# Shaping a minibinder interface on TusA

The site on the sulfurtransferase TusA from Buchnera aphidicola poses a problem of mixed chemistry. Its helices expose aromatic and aliphatic side chains right beside lysines, an arginine and acidic residues. A binder has to cover the oily surface while leaving each nearby charge with either water or a polar partner.

Target sequence: MALTILNLTQFKCPDTIFMLKKNIRNLNNKNIILILTCDISTKWEIPLFCKFMKYQLITKEITYQPYKFLIKKNKK

Starting design, a helical minibinder of 94 residues: SSRIERIFDELLRKNPDLRDLIRALKSAFREFGPEALFLLQILANAYKRSESMLERLLEKMEDEGFEKVAIKVRENPEKFKEAMELFQRYWENQ

This is the structural model for those sequences.
Amino acid sequence: MALTILNLTQFKCPDTIFMLKKNIRNLNNKNIILILTCDISTKWEIPLFCKFMKYQLITKEITYQPYKFLIKKNKK
Amino acid sequence: SSRIERIFDELLRKNPDLRDLIRALKSAFREFGPEALFLLQILANAYKRSESMLERLLEKMEDEGFEKVAIKVRENPEKFKEAMELFQRYWENQ
Repeated sequence: MALTILNLTQFKCPDTIFMLKKNIRNLNNKNIILILTCDISTKWEIPLFCKFMKYQLITKEITYQPYKFLIKKNKK
Repeated sequence: SSRIERIFDELLRKNPDLRDLIRALKSAFREFGPEALFLLQILANAYKRSESMLERLLEKMEDEGFEKVAIKVRENPEKFKEAMELFQRYWENQ
């Protein structure tokens, strides 16, 4: 398994979630993905995204910016 | 059939006044998968906050290929909001 870092800290609402969608589609299902954001709306949007896509949300660190979300596309 | 499709089928039975919207949402799910529902939920949440944010999100969705469902949302934003609230209630009760 490899770690992929997806740095979205330069984006603001609503662009952040669209850039997430665009970039994560092509990532390898076996990768662990670390998502970095500054957009406050991602605090609830990324967990929601994981719920709908059935991705595993491994950890979230949302106390201070940048917010960090460790996810895996394949729940296996 | 998927849990999501079963929810749409139940909503169609119980809400004839929302039929066109619910069909459009189901069709978007069939064509694009759960990504479409995520974006539609973000859109519904933005509608509650700001009409200008709703329009920005609709433009982004159209750019991403969700024109068919975006047309239906623009035709009846209040019914779209209703449909997504009903979907969310069923989804959360599962």

All structures and effects on binding described here come from computation, not from experiment. Each trial mutates the best design so far, called the reference, and is compared with it.

## The middle of helix 3 and its flanks

Trial 1 makes F38L/I42Y in binder helix 3. Phe38 sits among the target's Ile17, Leu48, Phe49 and Phe52, and Ile42 lies against target Ile17 and Glu45. The variant ranks far lower than the start. It has no reliable modelled pose, so its contacts cannot be read. Leucine may underfill the hydrophobic patch, tyrosine may crowd its neighbors, or both.

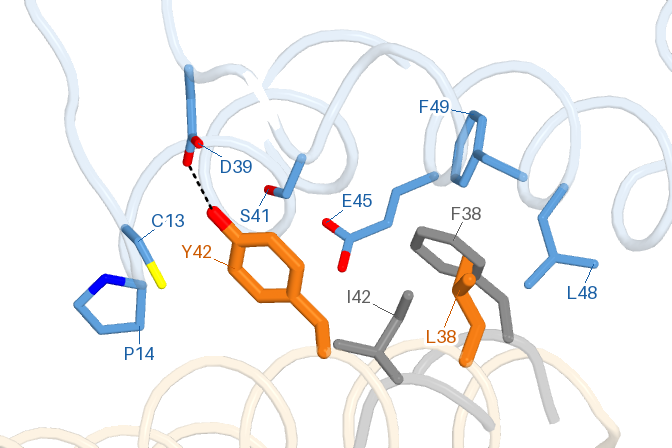
F38L/I42Y near target Glu45, Leu48 and Phe49, with old side chains in gray, new ones in orange and target residues in blue. Throughout, dashed lines are the polar contacts of just the one model drawn; only those that persist from model to model count as bonds in the text.

Trial 2 is Q41Y/E64A. Binder Gln41 rests on target Leu48 and Phe52, while Glu64 in binder helix 4 touches target Phe18 and forms a salt bridge with Lys21. The pair is expected to hurt, and the start remains the reference. The binder's placement becomes uncertain, possibly because of the added ring or the missing charge pair.

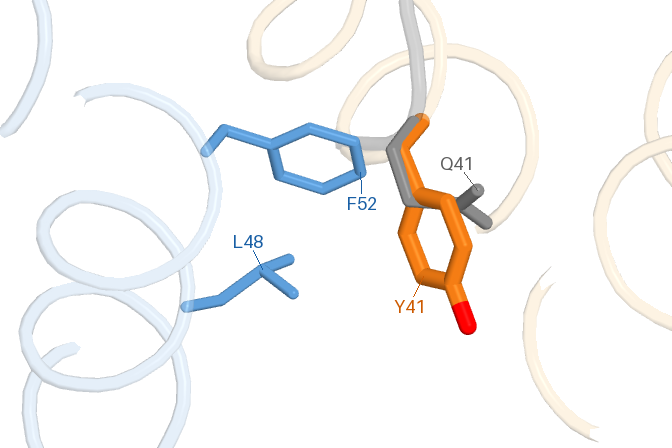
Q41Y beside target Leu48 and Phe52.

## The surface around target Phe52

Trial 3 combines P34W/Q88L. Pro34, early in binder helix 3, touches target Phe52 and Met53, whereas Gln88 in helix 6 has no lasting contact with the target. This design ranks higher and becomes the reference. Trp34 lies against target Phe52 and Lys54, and Leu88 also reaches Phe52, so fuller burial of that ring is a likely reason. Binder Glu92 gains a salt bridge to target Lys51, while target Lys21 loses its bridge to binder Glu35 and its packing against Glu64.

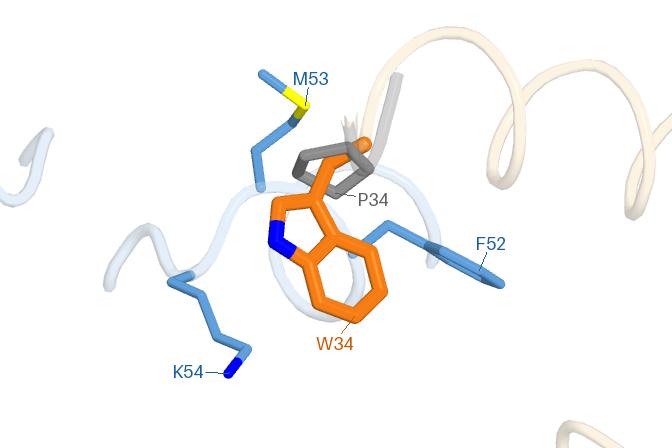
P34W with target Phe52, Met53 and Lys54.

In trial 4, W34G removes the binder's indole ring from target Phe52 and Lys54. The result is inferior by the score. Glycine only grazes target Phe52 and Met53, and binder Ile42 loses touch with target Leu48. This lone mutation suggests that tryptophan contributes by covering surface, although glycine may also loosen the helix.

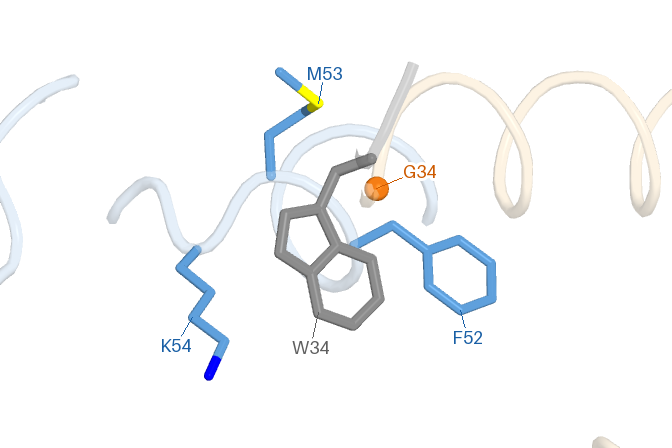
W34G with target Phe52, Met53 and Lys54.

Trial 5 tests K60R/W91Y. Binder Lys60 pairs with target Asp15 and leans on Phe18, and binder Trp91 spans target Lys51, Phe52 and Lys54. Together the mutations are expected to hurt greatly. Arg60 keeps the lysine's partners, but Tyr91 retains only Lys51, and binder Ile42 again leaves target Leu48. The smaller ring's reduced coverage is a plausible cause, though the arginine's share cannot be separated.

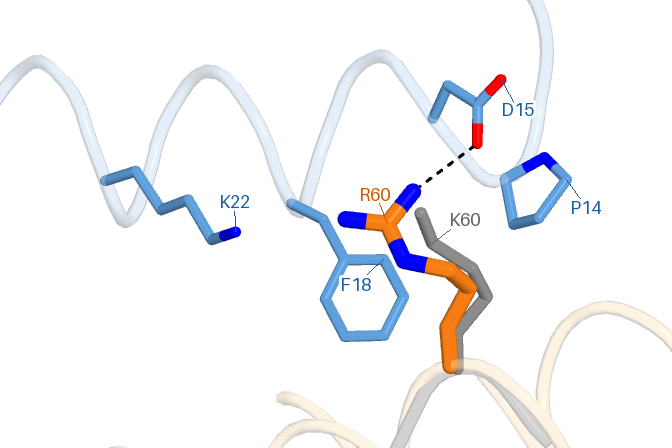
K60R among target Pro14, Asp15, Phe18 and Lys22.

Trial 6 makes F29Y/W34G. Phe29 in binder helix 2 has no consistent target partner, and Trp34 covers target Phe52 and Lys54. The variant ranks lower. Tyr29 also stays out of the interface, and Gly34 merely brushes target Phe52 and Met53. Binder Glu35 and Glu64 recover their contacts with target Lys21, while Ile42 loses target Leu48. The outcome resembles that of W34G alone, suggesting that the added hydroxyl does little.

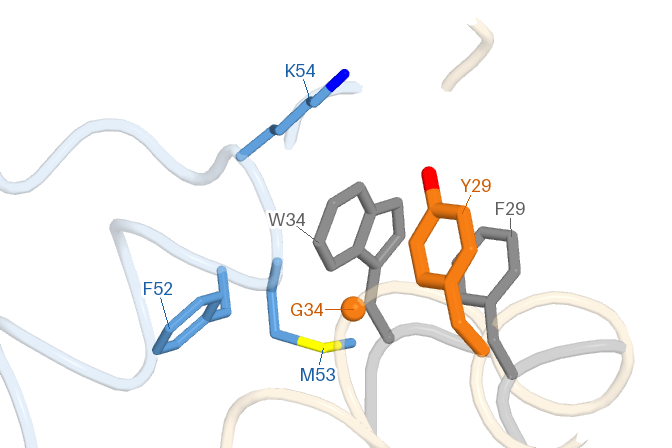
F29Y/W34G, shown with target Phe52, Met53 and Lys54.

## Helix 4 and target Pro14

Trial 7 introduces N45G/M53L. Binder Asn45 touches target Trp44, and the binder's Met53 lies on target Cys13 and Pro14. This design is far inferior by the score. Leu53 keeps the methionine's partners, but Gly45 gives up Trp44, and binder Ile42 parts from target Leu48. Glycine may cost both contact and helix stability, and leucine may fit differently despite having the same neighbors.

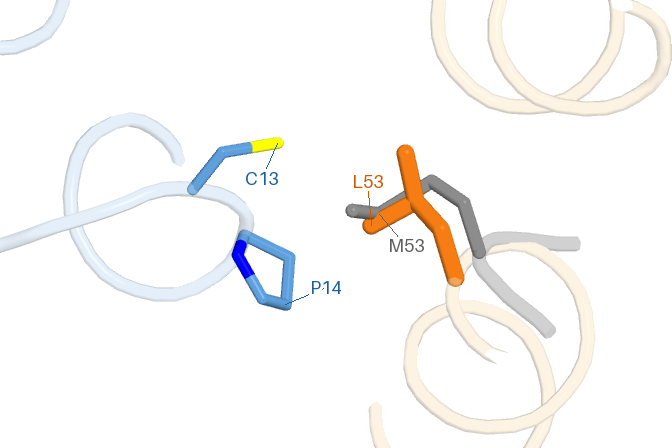
M53L against target Cys13 and Pro14.

Trial 8, L57I, replaces a binder leucine that touches target Pro14 with its isomer. It ranks far lower. Ile57 makes no persistent target contact, and the losses spread: binder Trp34, Gln41 and Ile42 let go of target Lys54, Phe52 and Leu48, respectively. Isoleucine branches closer to the backbone, which may disturb helix packing enough to shift the whole binding face.

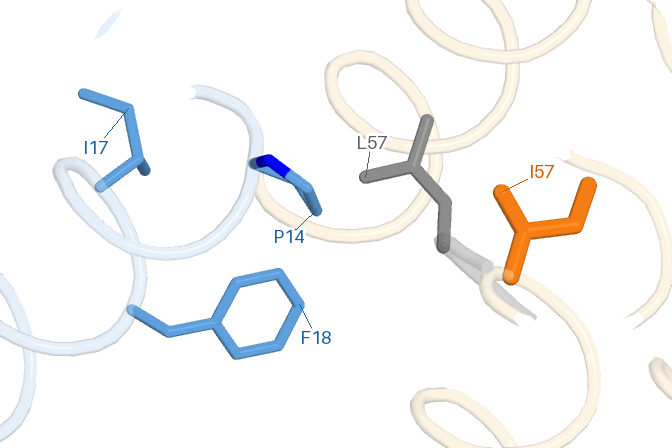
L57I near target Pro14, Ile17 and Phe18.

## The central patch and its rim

Trial 9 pairs F38L/W91M. Binder Phe38 occupies the patch formed by target Ile17, Leu48, Phe49 and Phe52, and Trp91 covers target Lys51, Phe52 and Lys54. The change is expected to hurt severely. No dependable complex emerges, which fits the idea that aliphatic side chains replace these broad rings poorly, without showing which ring matters more.

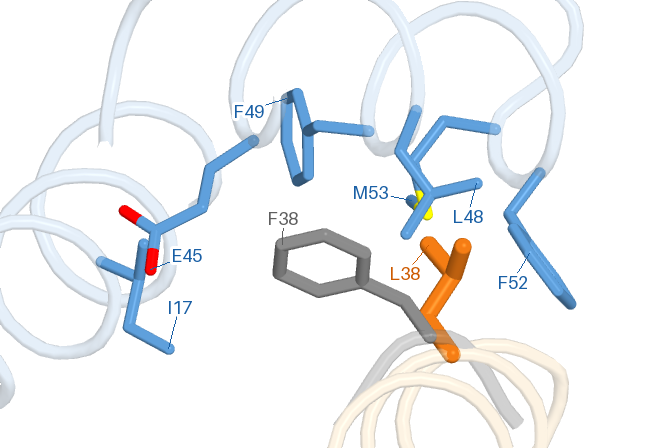
F38L laid onto the earlier design's pose, among target Ile17, Leu48, Phe49 and Phe52.

Trial 10 is E35D/L88A. Binder Glu35 lies along target Lys21 and Met53 and forms a salt bridge with Arg25, while binder Leu88 meets target Phe52. The variant ranks far lower, and its position on the target is unresolved. Both side chains are shortened, so the acid may fall short of the arginine and the alanine may leave the ring exposed.

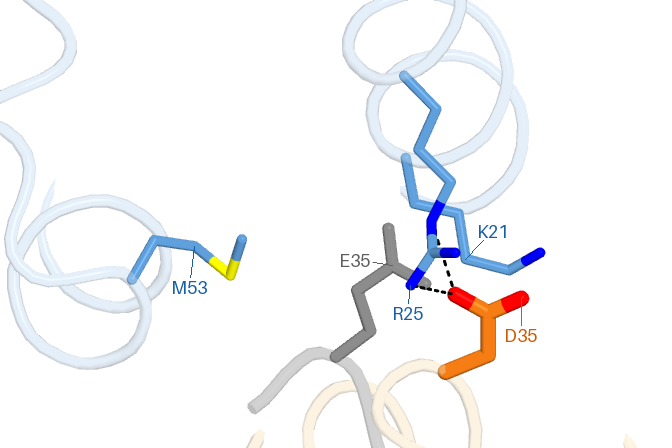
E35D with target Lys21, Arg25 and Met53.

Trial 11 places M53F/M61F in binder helix 4, where Met53 contacts target Cys13 and Pro14, and Met61 contacts target Phe18. It is much inferior by the score. The phenylalanines keep those partners, but binder Ile42, Arg56 and Trp91 lose their packing with target Leu48, Pro14 and Lys51, respectively. Rigid rings may prop the surfaces apart where flexible methionines can adapt.

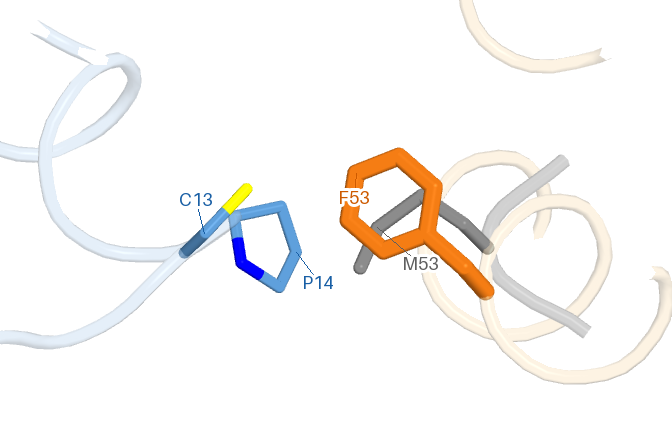
M53F against target Cys13 and Pro14.

In trial 12, F38V/Q41N alters the binder's ring in the central patch and the glutamine lying over target Leu48 and Phe52. The pair is expected to hurt badly. The binder cannot be placed with confidence, perhaps because the shorter side chains leave a gap at the middle of the interface.

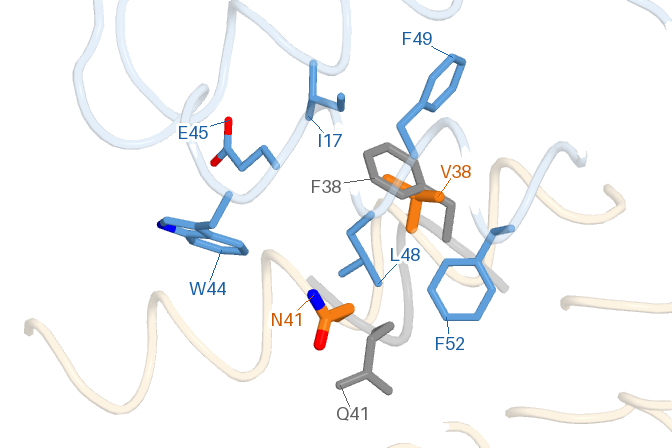
F38V/Q41N facing target Ile17, Leu48, Phe49 and Phe52.

## Helix 3 between target Trp44 and Phe18

Trial 13 applies N45E/E92D to the reference, which is still the P34W/Q88L design. Binder Asn45 touches target Trp44, and Glu92 both rests against target Lys51 and pairs with its charge. The variant ranks far lower. Binder Glu45 reaches target Trp44 and Leu48, while Asp92 keeps only the salt bridge. Binder Met53 and Lys60 gain contacts with target Trp44 and Pro14, but binder Trp34, Glu35 and Phe38 lose target Lys54, Met53 and Leu48, respectively. The pattern suggests a tilt that trades valuable contacts for poorer ones.

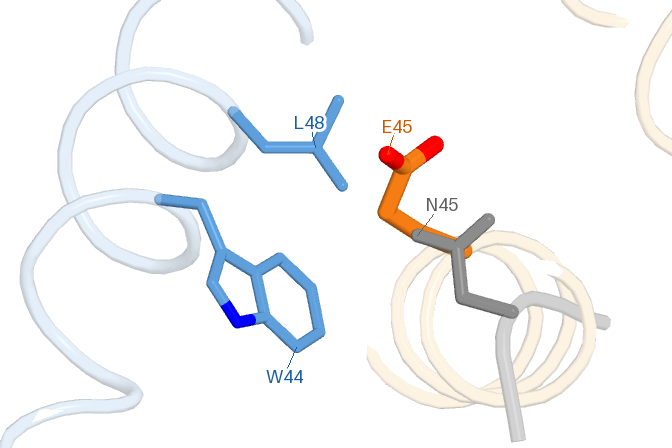
N45E beside target Trp44 and Leu48.

Trial 14 makes L43A/N45D. Binder Leu43 has no regular target contact, and Asn45 sits against target Trp44. The design is superior by the score, and both mutations are carried forward. Ala43 stays off the target, and Asp45 only skims target Trp44 and Leu48. Binder Glu35 regains its salt bridge to target Lys21, while Ile42 loses target Trp44 and Leu48, and Arg56 loses target Pro14. The restored bridge may contribute, but the contacts do not clearly explain the gain.

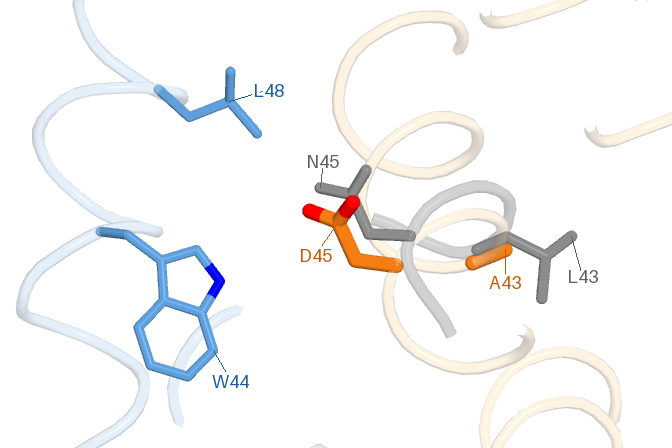
L43A/N45D with target Trp44 and Leu48.

Trial 15, L39P, changes a binder leucine that lies against target Phe18 and Lys21. It is expected to hurt greatly, and no trustworthy pose results. Proline lacks the backbone hydrogen-bond donor needed within a helix, so it probably distorts helix 3 as well as removing the leucine's packing.

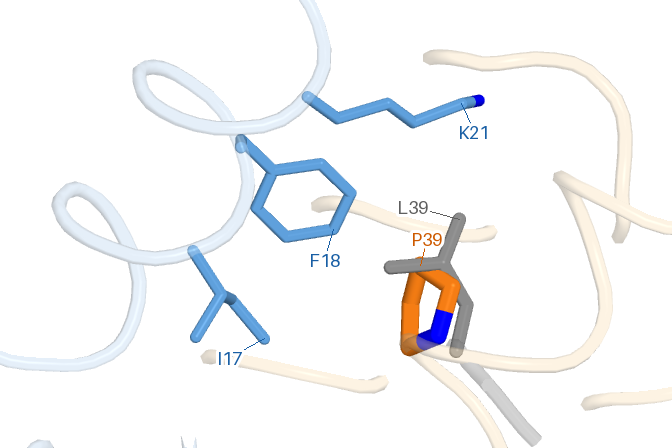
L39P near target Ile17, Phe18 and Lys21.

Trial 16, I42V, trims one carbon from a binder side chain that touches target Ile17 and Glu45. It ranks higher and becomes the reference. Val42 keeps only the contact with target Glu45. Relief of crowding is possible, though the contacts alone do not account for the improvement.

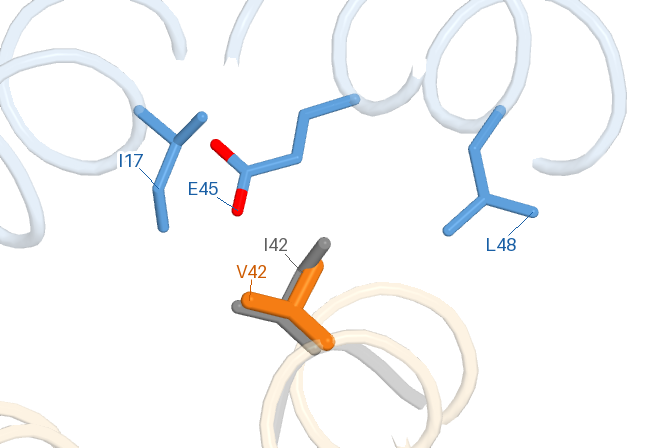
I42V with target Ile17, Glu45 and Leu48.

## The whole interface

The best design carries P34W/I42V/L43A/N45D/Q88L. It ranks far higher than the start, and its interface is predicted with confidence.

Final sequence: SSRIERIFDELLRKNPDLRDLIRALKSAFREFGWEALFLLQVAADAYKRSESMLERLLEKMEDEGFEKVAIKVRENPEKFKEAMELFLRYWENQ

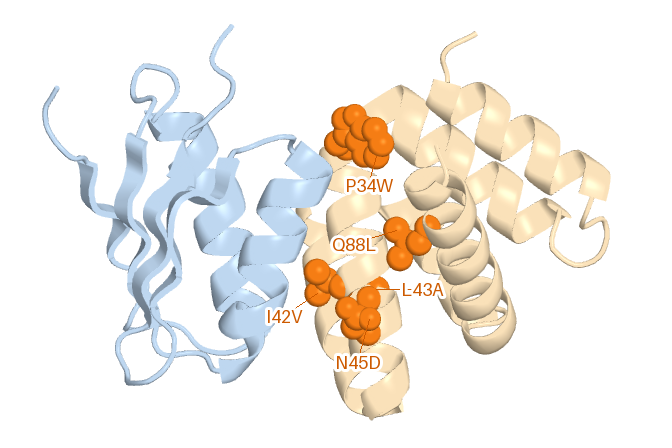
The final complex, with the target in pale blue, the binder in pale orange and side chains that differ from the start as orange spheres.

The predictions favor a hydrophobic center built on binder Phe38, with Trp34, Leu37, Gln41, Leu88 and Trp91 helping to enclose target Phe52. Binder Leu39, Leu57 and Met61 cover target Phe18. Complementary charges line the rim: binder Glu35 with target Lys21 and Arg25, Glu64 with target Lys21, Lys60 with target Asp15, and Glu92 with target Lys51. Binder Arg56 adds a hydrogen bond to the backbone of target Cys13. Small side chains are favored farther along helix 3, with valine at 42 and the jointly tested Ala43 and Asp45.

Single mutations argue against glycine at binder position 34, proline at 39 and isoleucine at 57. Paired mutations, where the cause is less certain, argue against shrinking Phe38 or Trp91, shortening the rim's glutamates, and placing aromatic rings at 41, 42, 53 or 61.